Minibinder edits against an archaeal HDIG domain-containing protein

The target was the HDIG domain-containing protein from Candidatus Helarchaeota archaeon.

Target sequence: MKKAEALTLLEELGLPEHIIQHSIAVSEKAMEIAKQIQAAGHPIDLETVEIGALLHDIGRIKERGIPHAAAGGRILREHGLPEVIARIAETHSLNAFHPGSIEEKIVCYADKIIKGTQEMSVDDRFDIWMRRYGKSQLLISAKANVLKIEKELSELLTDG

Starting minibinder sequence: LFEIFGKMTLEEFKKFMVWFFKFAKREIKKNGGNLPPETTAILAYLIDEPDMNPELADYDKQQ

The two are predicted to dock like this:
């Protein structure tokens, strides 16, 4: 699937424009990171990163009460997308934050450092959440997981 | 598990979110960051709604 086909799918399914713009920002950041890691000598499936990031929030077309990550995985499988792309969507939620592949980790990381379309540090992003919702163990644990991924990605950039 | 949120009107859901985040914040301070599992699951589900829904952005202005 190409970028234009992914964007058309989001528009046809009625994903709101501000979520599409967020997904584009996440995809651009994820591709920046993925290309750097690939240039450092590590295999990266760039199509999976680009398309997985573009489609990661597709589950937000469902009504309230349906968690968007799980719904996204189902929608993508129903539309015949590869399992690797469906997994990116279903593993990015704060409560079920379990990226496994390097492509999943890149997209999840990019998603956590983009608020709307604005990039910020992991610390700043989680400070916004903690100030708004309180310093819960949920957010403390999620931040630790994202920082671990940041360290892993940074090590790959220096390993080449 | 979150079916009730789909049965609410948008205005009912906004009121619930405002109440719930205030409630959760108080419980977090009182219990050192710990919440019951059901409350934690509701919090995790709701955290992304204000950032990704412009009709709910007014919650941010109360901070």
């Amino acid at each position: 699937m190409k970028k234009a086909e992914a964007l058309t799918l989001l528009e046809e399914l009625g994903l709101p424009e501000h979520i599409i713009q967020h997904s584009i920002a996440v995809s651009e950041k994820a591709m920046e990171i993925a290309k750097q890691i690939q240039a450092a000598g590590h295999p990266i499936d760039l199509e999976t990163v680009e398309i997985g990031a573009l489609l990661h929030d597709i589950g937000r077309i469902k009504e309230r009460g349906i968690p968007h990550a799980a719904a996204g995985g189902r929608i993508l499988r129903e539309h015949g997308l590869p399992e690797v792309i469906a997994r990116i969507a279903e593993t990015h939620s704060l409560n079920a934050f379990h990226p496994g592949s390097i492509e999943e980790k890149i997209v999840c990381y990019a998603d956590k450092i983009i608020k709307g379309t604005q990039e910020m540090s992991v610390d700043d992003r989680f400070d916004i959440w903690m100030r708004r919702y309180g310093k819960s163990q949920l957010l403390i644990s999620a931040k630790a997981n994202v920082l671990k991924i940041e360290k892993e990605l940074s090590e790959l950039l220096t390993d080449g | 598990l979150f079916e009730i949120f789909g049965k609410m009107t948008l205005e009912e859901f906004k009121k619930f979110m405002v109440w719930f985040f205030k409630f959760a914040k108080r419980e977090i301070k009182k219990n050192g960051g710990n919440l019951p599992p059901e409350t934690t699951a509701i919090l995790a589900y709701l955290i992304d709604e204000p950032d990704m829904n412009p009709e709910l952005a007014d919650y941010d202005k109360q901070q």

Every structure and outcome here was computed, and none was confirmed by experiment.

1. With F13Q in place in the binder's second helix, the target was predicted to be engaged far worse than by the starting design. F13 had rested against target R64, whereas the glutamine candidate could not be reliably placed on the target. The ring may have supported that contact, the binder's own fold, or both. The starting design remained the current lead.

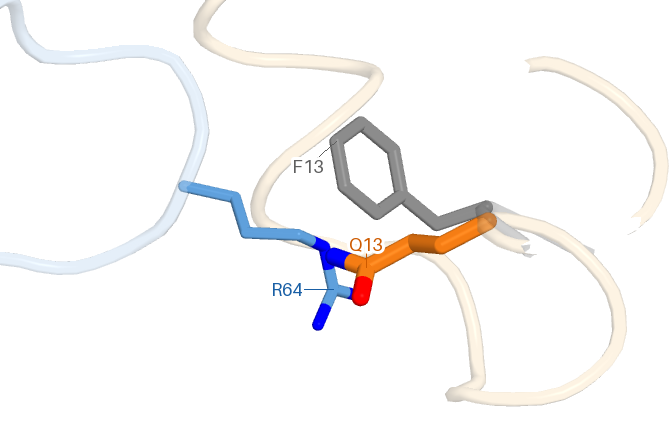
F13Q is overlaid on the earlier pose near target R64, with the old side chain gray, the new one orange and the target's residues blue. Only one of the repeated predictions is pictured each time, with dashes for its possible hydrogen bonds; the discussion ignores those that don't recur across predictions.

2. When F2L was introduced into the first helix, predicted binding was essentially unchanged. Leucine lay against target G65 and P67 just as phenylalanine had, suggesting that this loop could accept a nonpolar partner without a ring. With no gain, the edit was not kept.

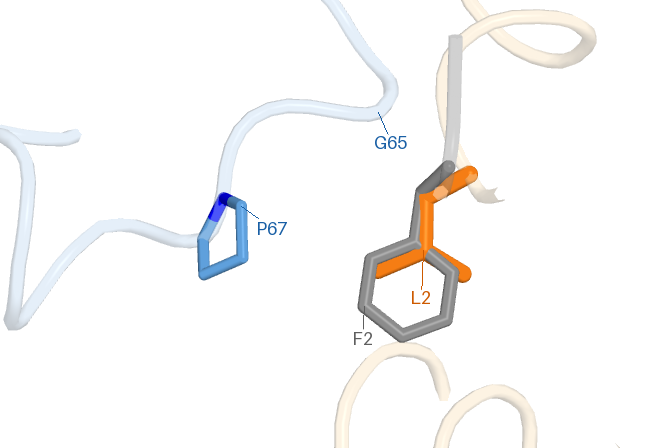
F2L is shown beside target G65 and P67.

3. Introduced into a binder loop, G33A left the expected affinity about the same. The hydrogen bond between its backbone and that of target Q137 survived, and alanine added packing against target S136 and Q137. There was apparently room for a methyl group but little benefit, and the current lead kept glycine.

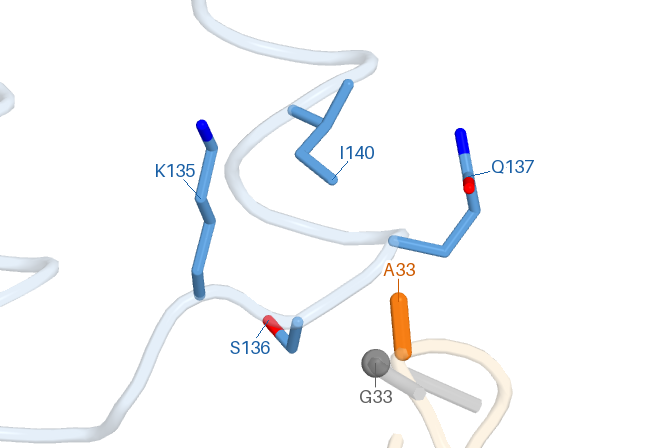
G33A appears with target K135, S136, Q137 and I140.

4. With the loop edit M52K, the candidate was predicted to engage the target better than the current lead did. Methionine had touched target I19, H22 and R60 while its backbone hydrogen-bonded to target H18. Lysine kept that bond and added a hydrogen bond to target H22 and a salt bridge to target D57. Its long chain could still pack, and the new partners for its charged tip probably outweighed repulsion from target R60 nearby. M52K was carried forward.

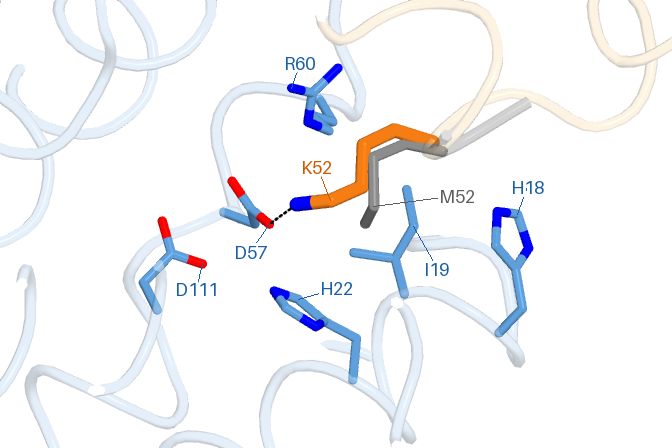
M52K is shown among target H18, I19, H22, D57, R60 and D111.

5. When L35K entered a loop of the current lead, modelled binding was greatly weakened. Leucine had only grazed target S136, yet the lysine candidate had no dependable bound arrangement. So small a contact did not explain the loss; perhaps leucine helped hold the binder's own shape.

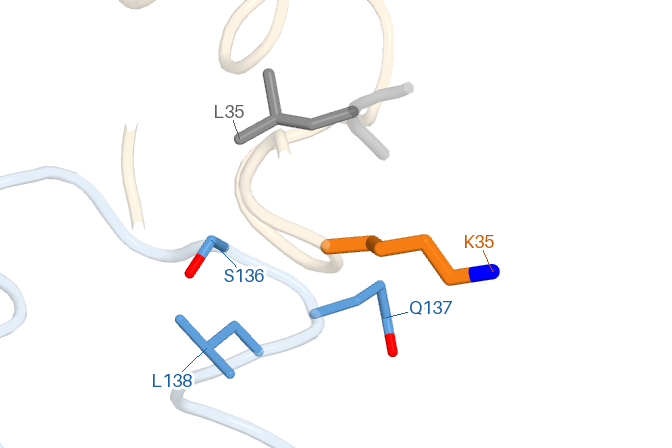
L35K is overlaid on the earlier pose beside target S136, Q137 and L138.

6. In the second helix, K25Y severely compromised the predicted affinity. Lysine had hydrogen-bonded to the backbone of target R131 and lain along target Y133 and G134. With tyrosine, no convincing complex emerged. A bulky ring was probably a poor substitute for a flexible chain whose amine could reach a backbone carbonyl.

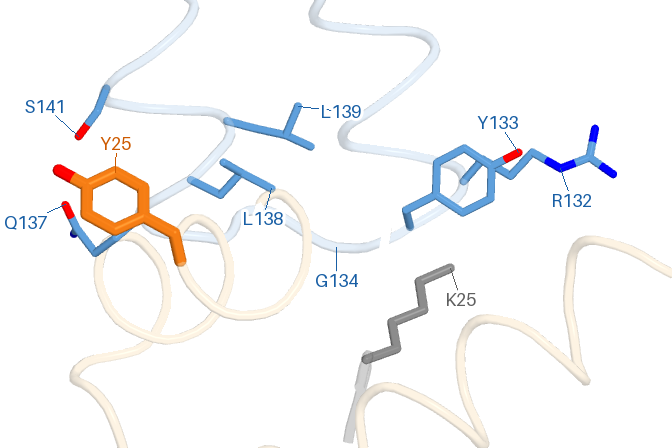
K25Y is overlaid on the earlier pose near target residues including R132, Y133 and G134.

7. With K25D at that same position, the target was expected to be engaged worse than by the current lead. The short acid hydrogen-bonded to the backbone of target Q137 and L138 instead of R131, consistent with swapping a hydrogen bond donor for an acceptor. The binder shifted: its F21 gained contacts with target L138 and L139, but its F2 and F5 lost contacts with target G65 and R64, respectively. That trade seemed unfavorable, and lysine stayed.

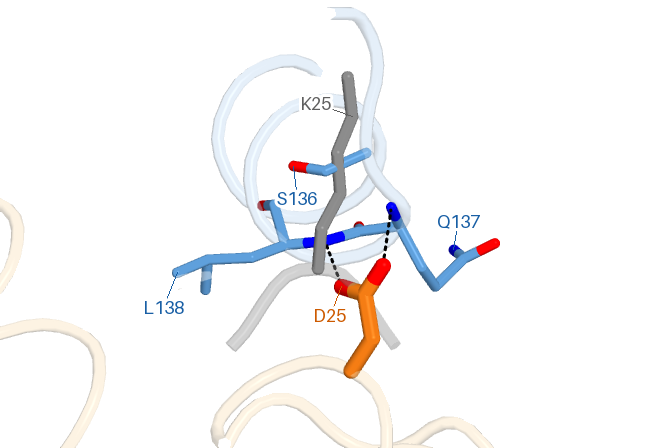
K25D appears with target S136, Q137 and L138, with the old binder laid onto the new pose.

8. When the loop edit L35Y was introduced, computed binding was weakened. Tyrosine packed against target S136, which leucine had merely brushed, and binder A44 and I47 gained contact with target L94. However, binder K25 lost its hydrogen bond to target R131. As with L35K, replacing this leucine may have disturbed how the binder presented other residues.

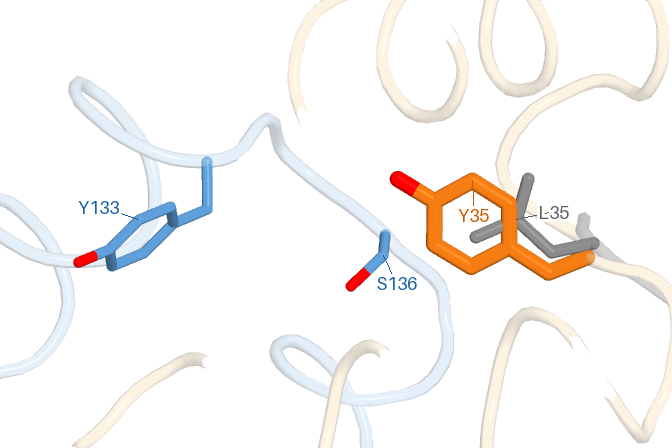
L35Y is shown with target Y133 and S136.

9. Introduced into the third helix, I47E gave a far lower predicted affinity. Isoleucine had nestled against target W129, Y133 and L139, and the glutamate candidate found no trustworthy placement. The likely reason was the cost of stripping water from a charged group to put it among aromatic and aliphatic side chains.

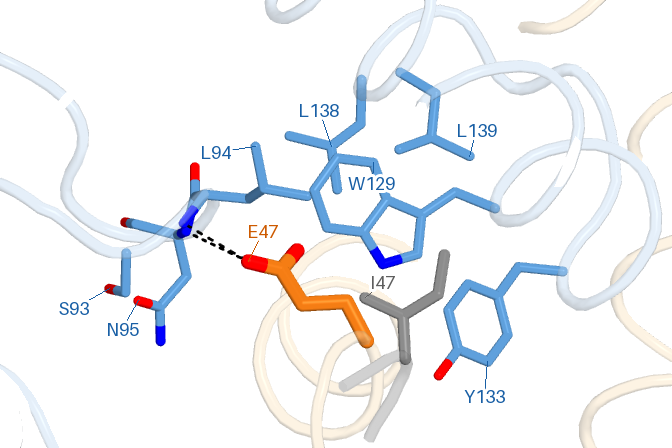
I47E is shown among target residues including L94, W129, Y133 and L139.

10. With K7L in the first helix, predicted engagement fell below that of the current lead. Neither residue made a consistent contact with the target, although binder F5 and Y45 both lost packing against target G65. The effect was presumably indirect, and the contacts did not reveal its cause.

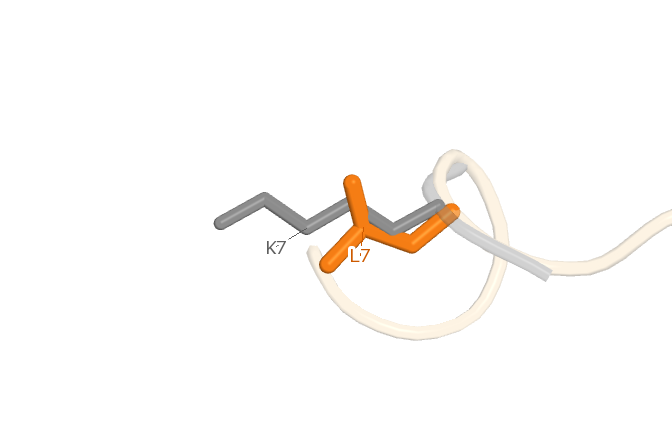
K7L is shown with no target residue close enough to draw.

11. When D60Q was made in the fourth helix, binding was predicted to weaken. Aspartate had formed a salt bridge with target R132, which neutral glutamine hardly reached. This candidate appeared to give up an interaction without gaining anything in return, and it was set aside.

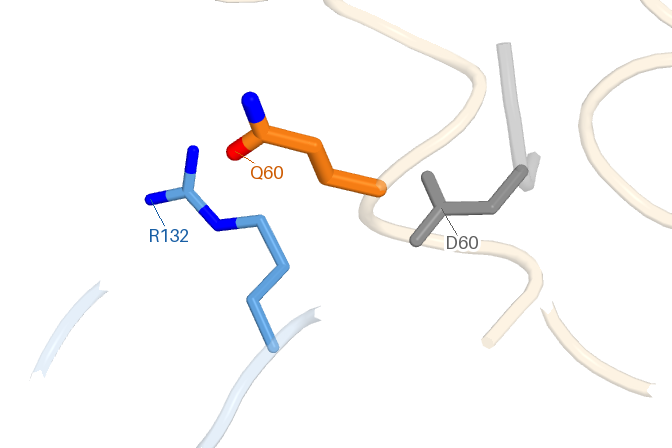
D60Q appears near target R132, with the old binder laid onto the new pose.

12. Placed in the first helix, E3R compromised the modelled affinity. Glutamate had only skimmed target G65, and arginine found no lasting partner. The binder moved much as it had with K25D, gaining contacts with target Y133, L138 and L139 while its F5 and M8 lost their backbone hydrogen bonds to target R64. Losing that anchorage probably mattered, though why the charge reversal moved the binder was unclear.

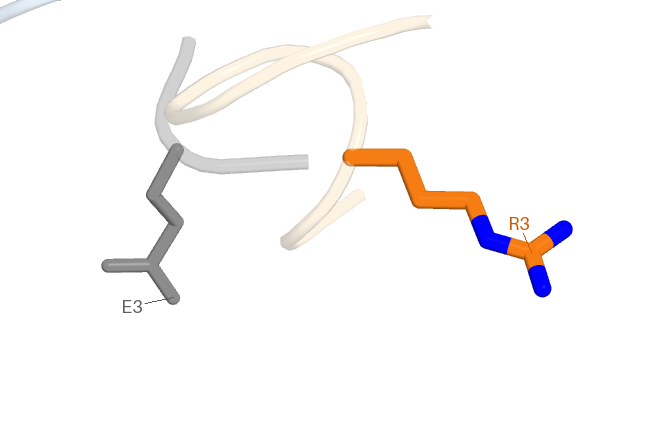
E3R is shown with the old binder laid onto the new pose and no target residue near enough to draw.

13. With K25G in the second helix, the target was predicted to be engaged far worse than by the current lead. Glycine retained only a faint touch on target Y133, losing the hydrogen bond to target R131 and the packing on target G134. Taken with tyrosine and aspartate, this suggested that the site favored lysine's combination of reach, flexibility and a terminal amine.

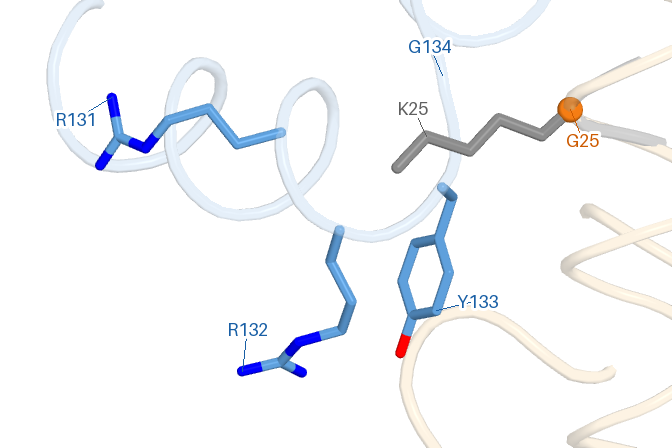
K25G is shown beside target R131, R132, Y133 and G134.

14. When D48Y was introduced into the third helix, expected binding dropped sharply. In the current lead, aspartate had formed salt bridges with target R60 and R125; with tyrosine, the binder's position became uncertain. Lost charge, added bulk or both could have been responsible.

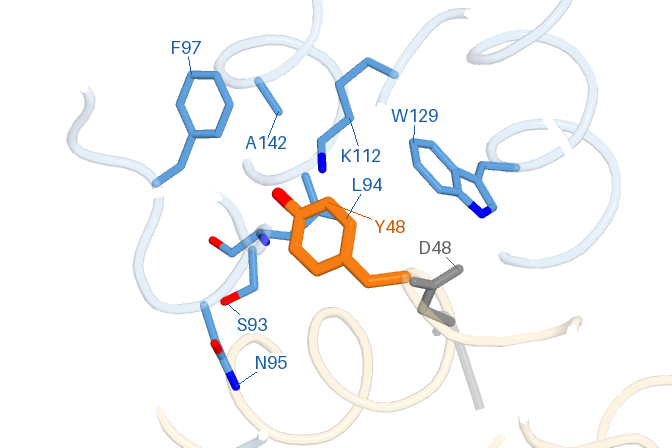
D48Y is overlaid on the earlier pose near target residues including S93, L94, N95 and W129.

15. Introduced at the end of the third helix, P50V improved the predicted affinity. Valine, like proline, scarcely met target Y133, so the changes lay elsewhere. Binder A44 and I47 gained packing against target L94, binder D48 exchanged its salt bridge to target R60 for a hydrogen bond from its own backbone, and binder F5 lost packing on target R64 and G65. Removing proline's backbone constraint may have let the helix settle more favorably. P50V joined M52K in the current lead.

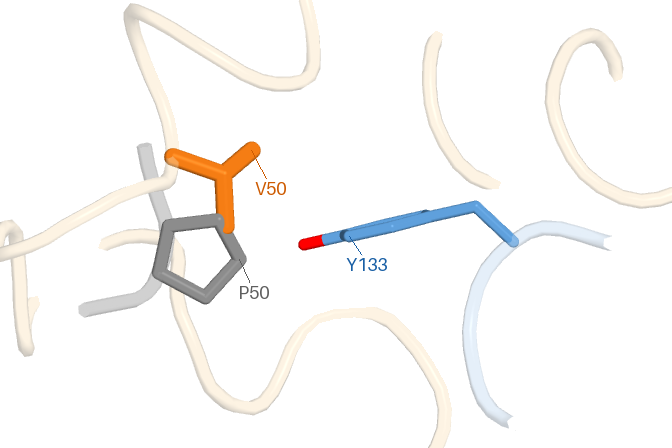
P50V is shown beside target Y133.

16. With A44L in the third helix, the candidate was computed to engage the target less well than the current lead. Leucine touched the same target residues as alanine, L94, N95 and L138, but binder I47 lost its contact with target L94. The larger side chain may have propped the helix away from the surface, and alanine was retained.

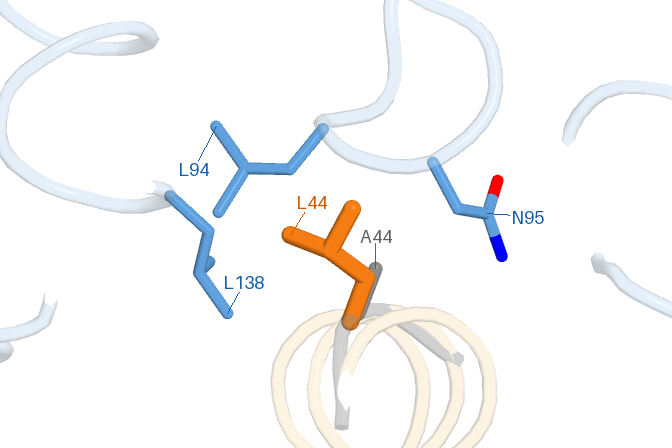
A44L appears with target L94, N95 and L138.

17. When D60L was introduced into the fourth helix, predicted binding improved. The salt bridge to target R132 disappeared, and leucine made only glancing contact with target Y133, so the contacts did not explain the gain. Glutamine had lost the same bridge and fared worse, but it had been tried before P50V. Either leucine's nonpolar, helix-favoring character or the changed background might have made the difference. D60L was carried forward.

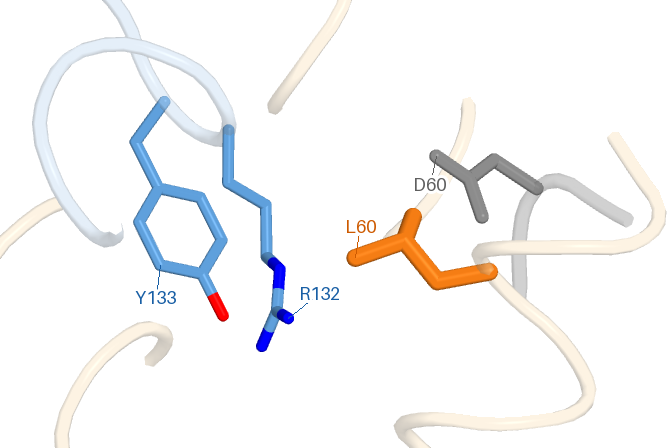
D60L is shown with target R132 and Y133.

18. Introduced into the loop after the third helix, D51A gave a much poorer expected affinity. Aspartate had formed salt bridges with target R60 and R125, and its backbone had hydrogen-bonded to that same R60. The alanine candidate could not be positioned with any certainty, plausibly because those arginines had lost their shared countercharge. The edit was dropped.

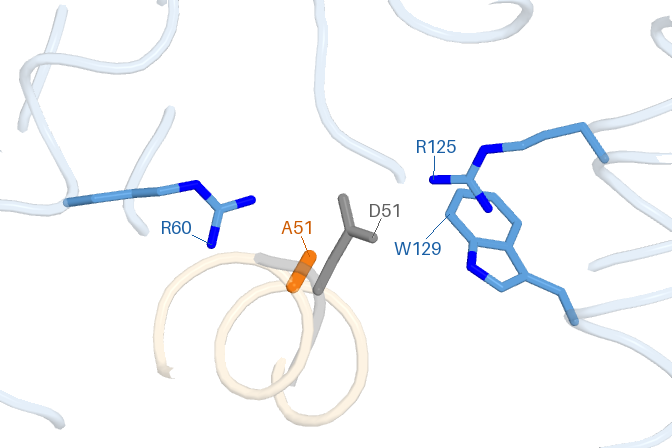
D51A is overlaid on the earlier pose beside target R60, R125 and W129.

The best design overall combined M52K, P50V and D60L. It was predicted to bind far better than the starting design, with a confidently modelled interface.

Final sequence: LFEIFGKMTLEEFKKFMVWFFKFAKREIKKNGGNLPPETTAILAYLIDEVDKNPELADYLKQQ

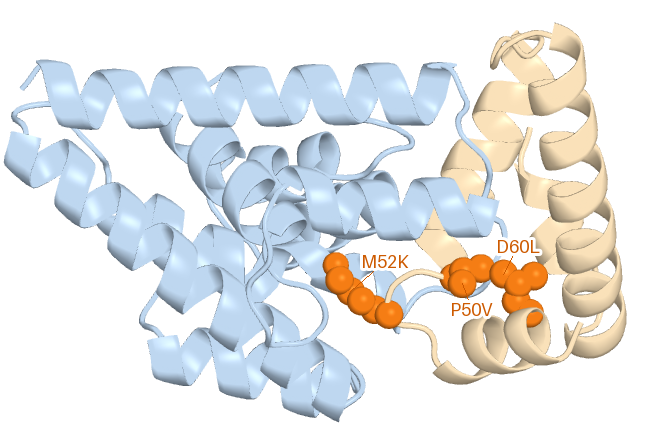
The whole final complex is shown with the target pale blue, the binder pale orange and the side chains that differ from the start as orange spheres.

So what did this target want from a binder? The predictions favored a closely fitted, largely nonpolar face on the third helix, with binder I47 against target L94, W129, Y133 and L139, and a small A44 alongside. Next to it, they favored specific polar partners. Binder D51 paired with target R60 and R125, binder K52 finally reached both target D57 and D111, and binder D48 ended up hydrogen-bonded to target S93 and the backbone of target L94 and N95.

Around that center, the predictions favored binder K25 reaching the backbone of target R131, and binder F13 lying against target R64, which was also held by the backbones of binder F5 and M8. Binder position 2 accepted either phenylalanine or leucine, and position 33 either glycine or alanine. Binder residues with little or no target contact mattered too, with E3, K7, L35, V50 and L60 each preferred over the alternatives tried.

The predictions argued against putting an acid at binder position 47, adding bulk at 44, replacing the lysine at 25, or giving up the acids at 48 and 51. They also disfavored shifts that gained new packing at the expense of the hold on target R64.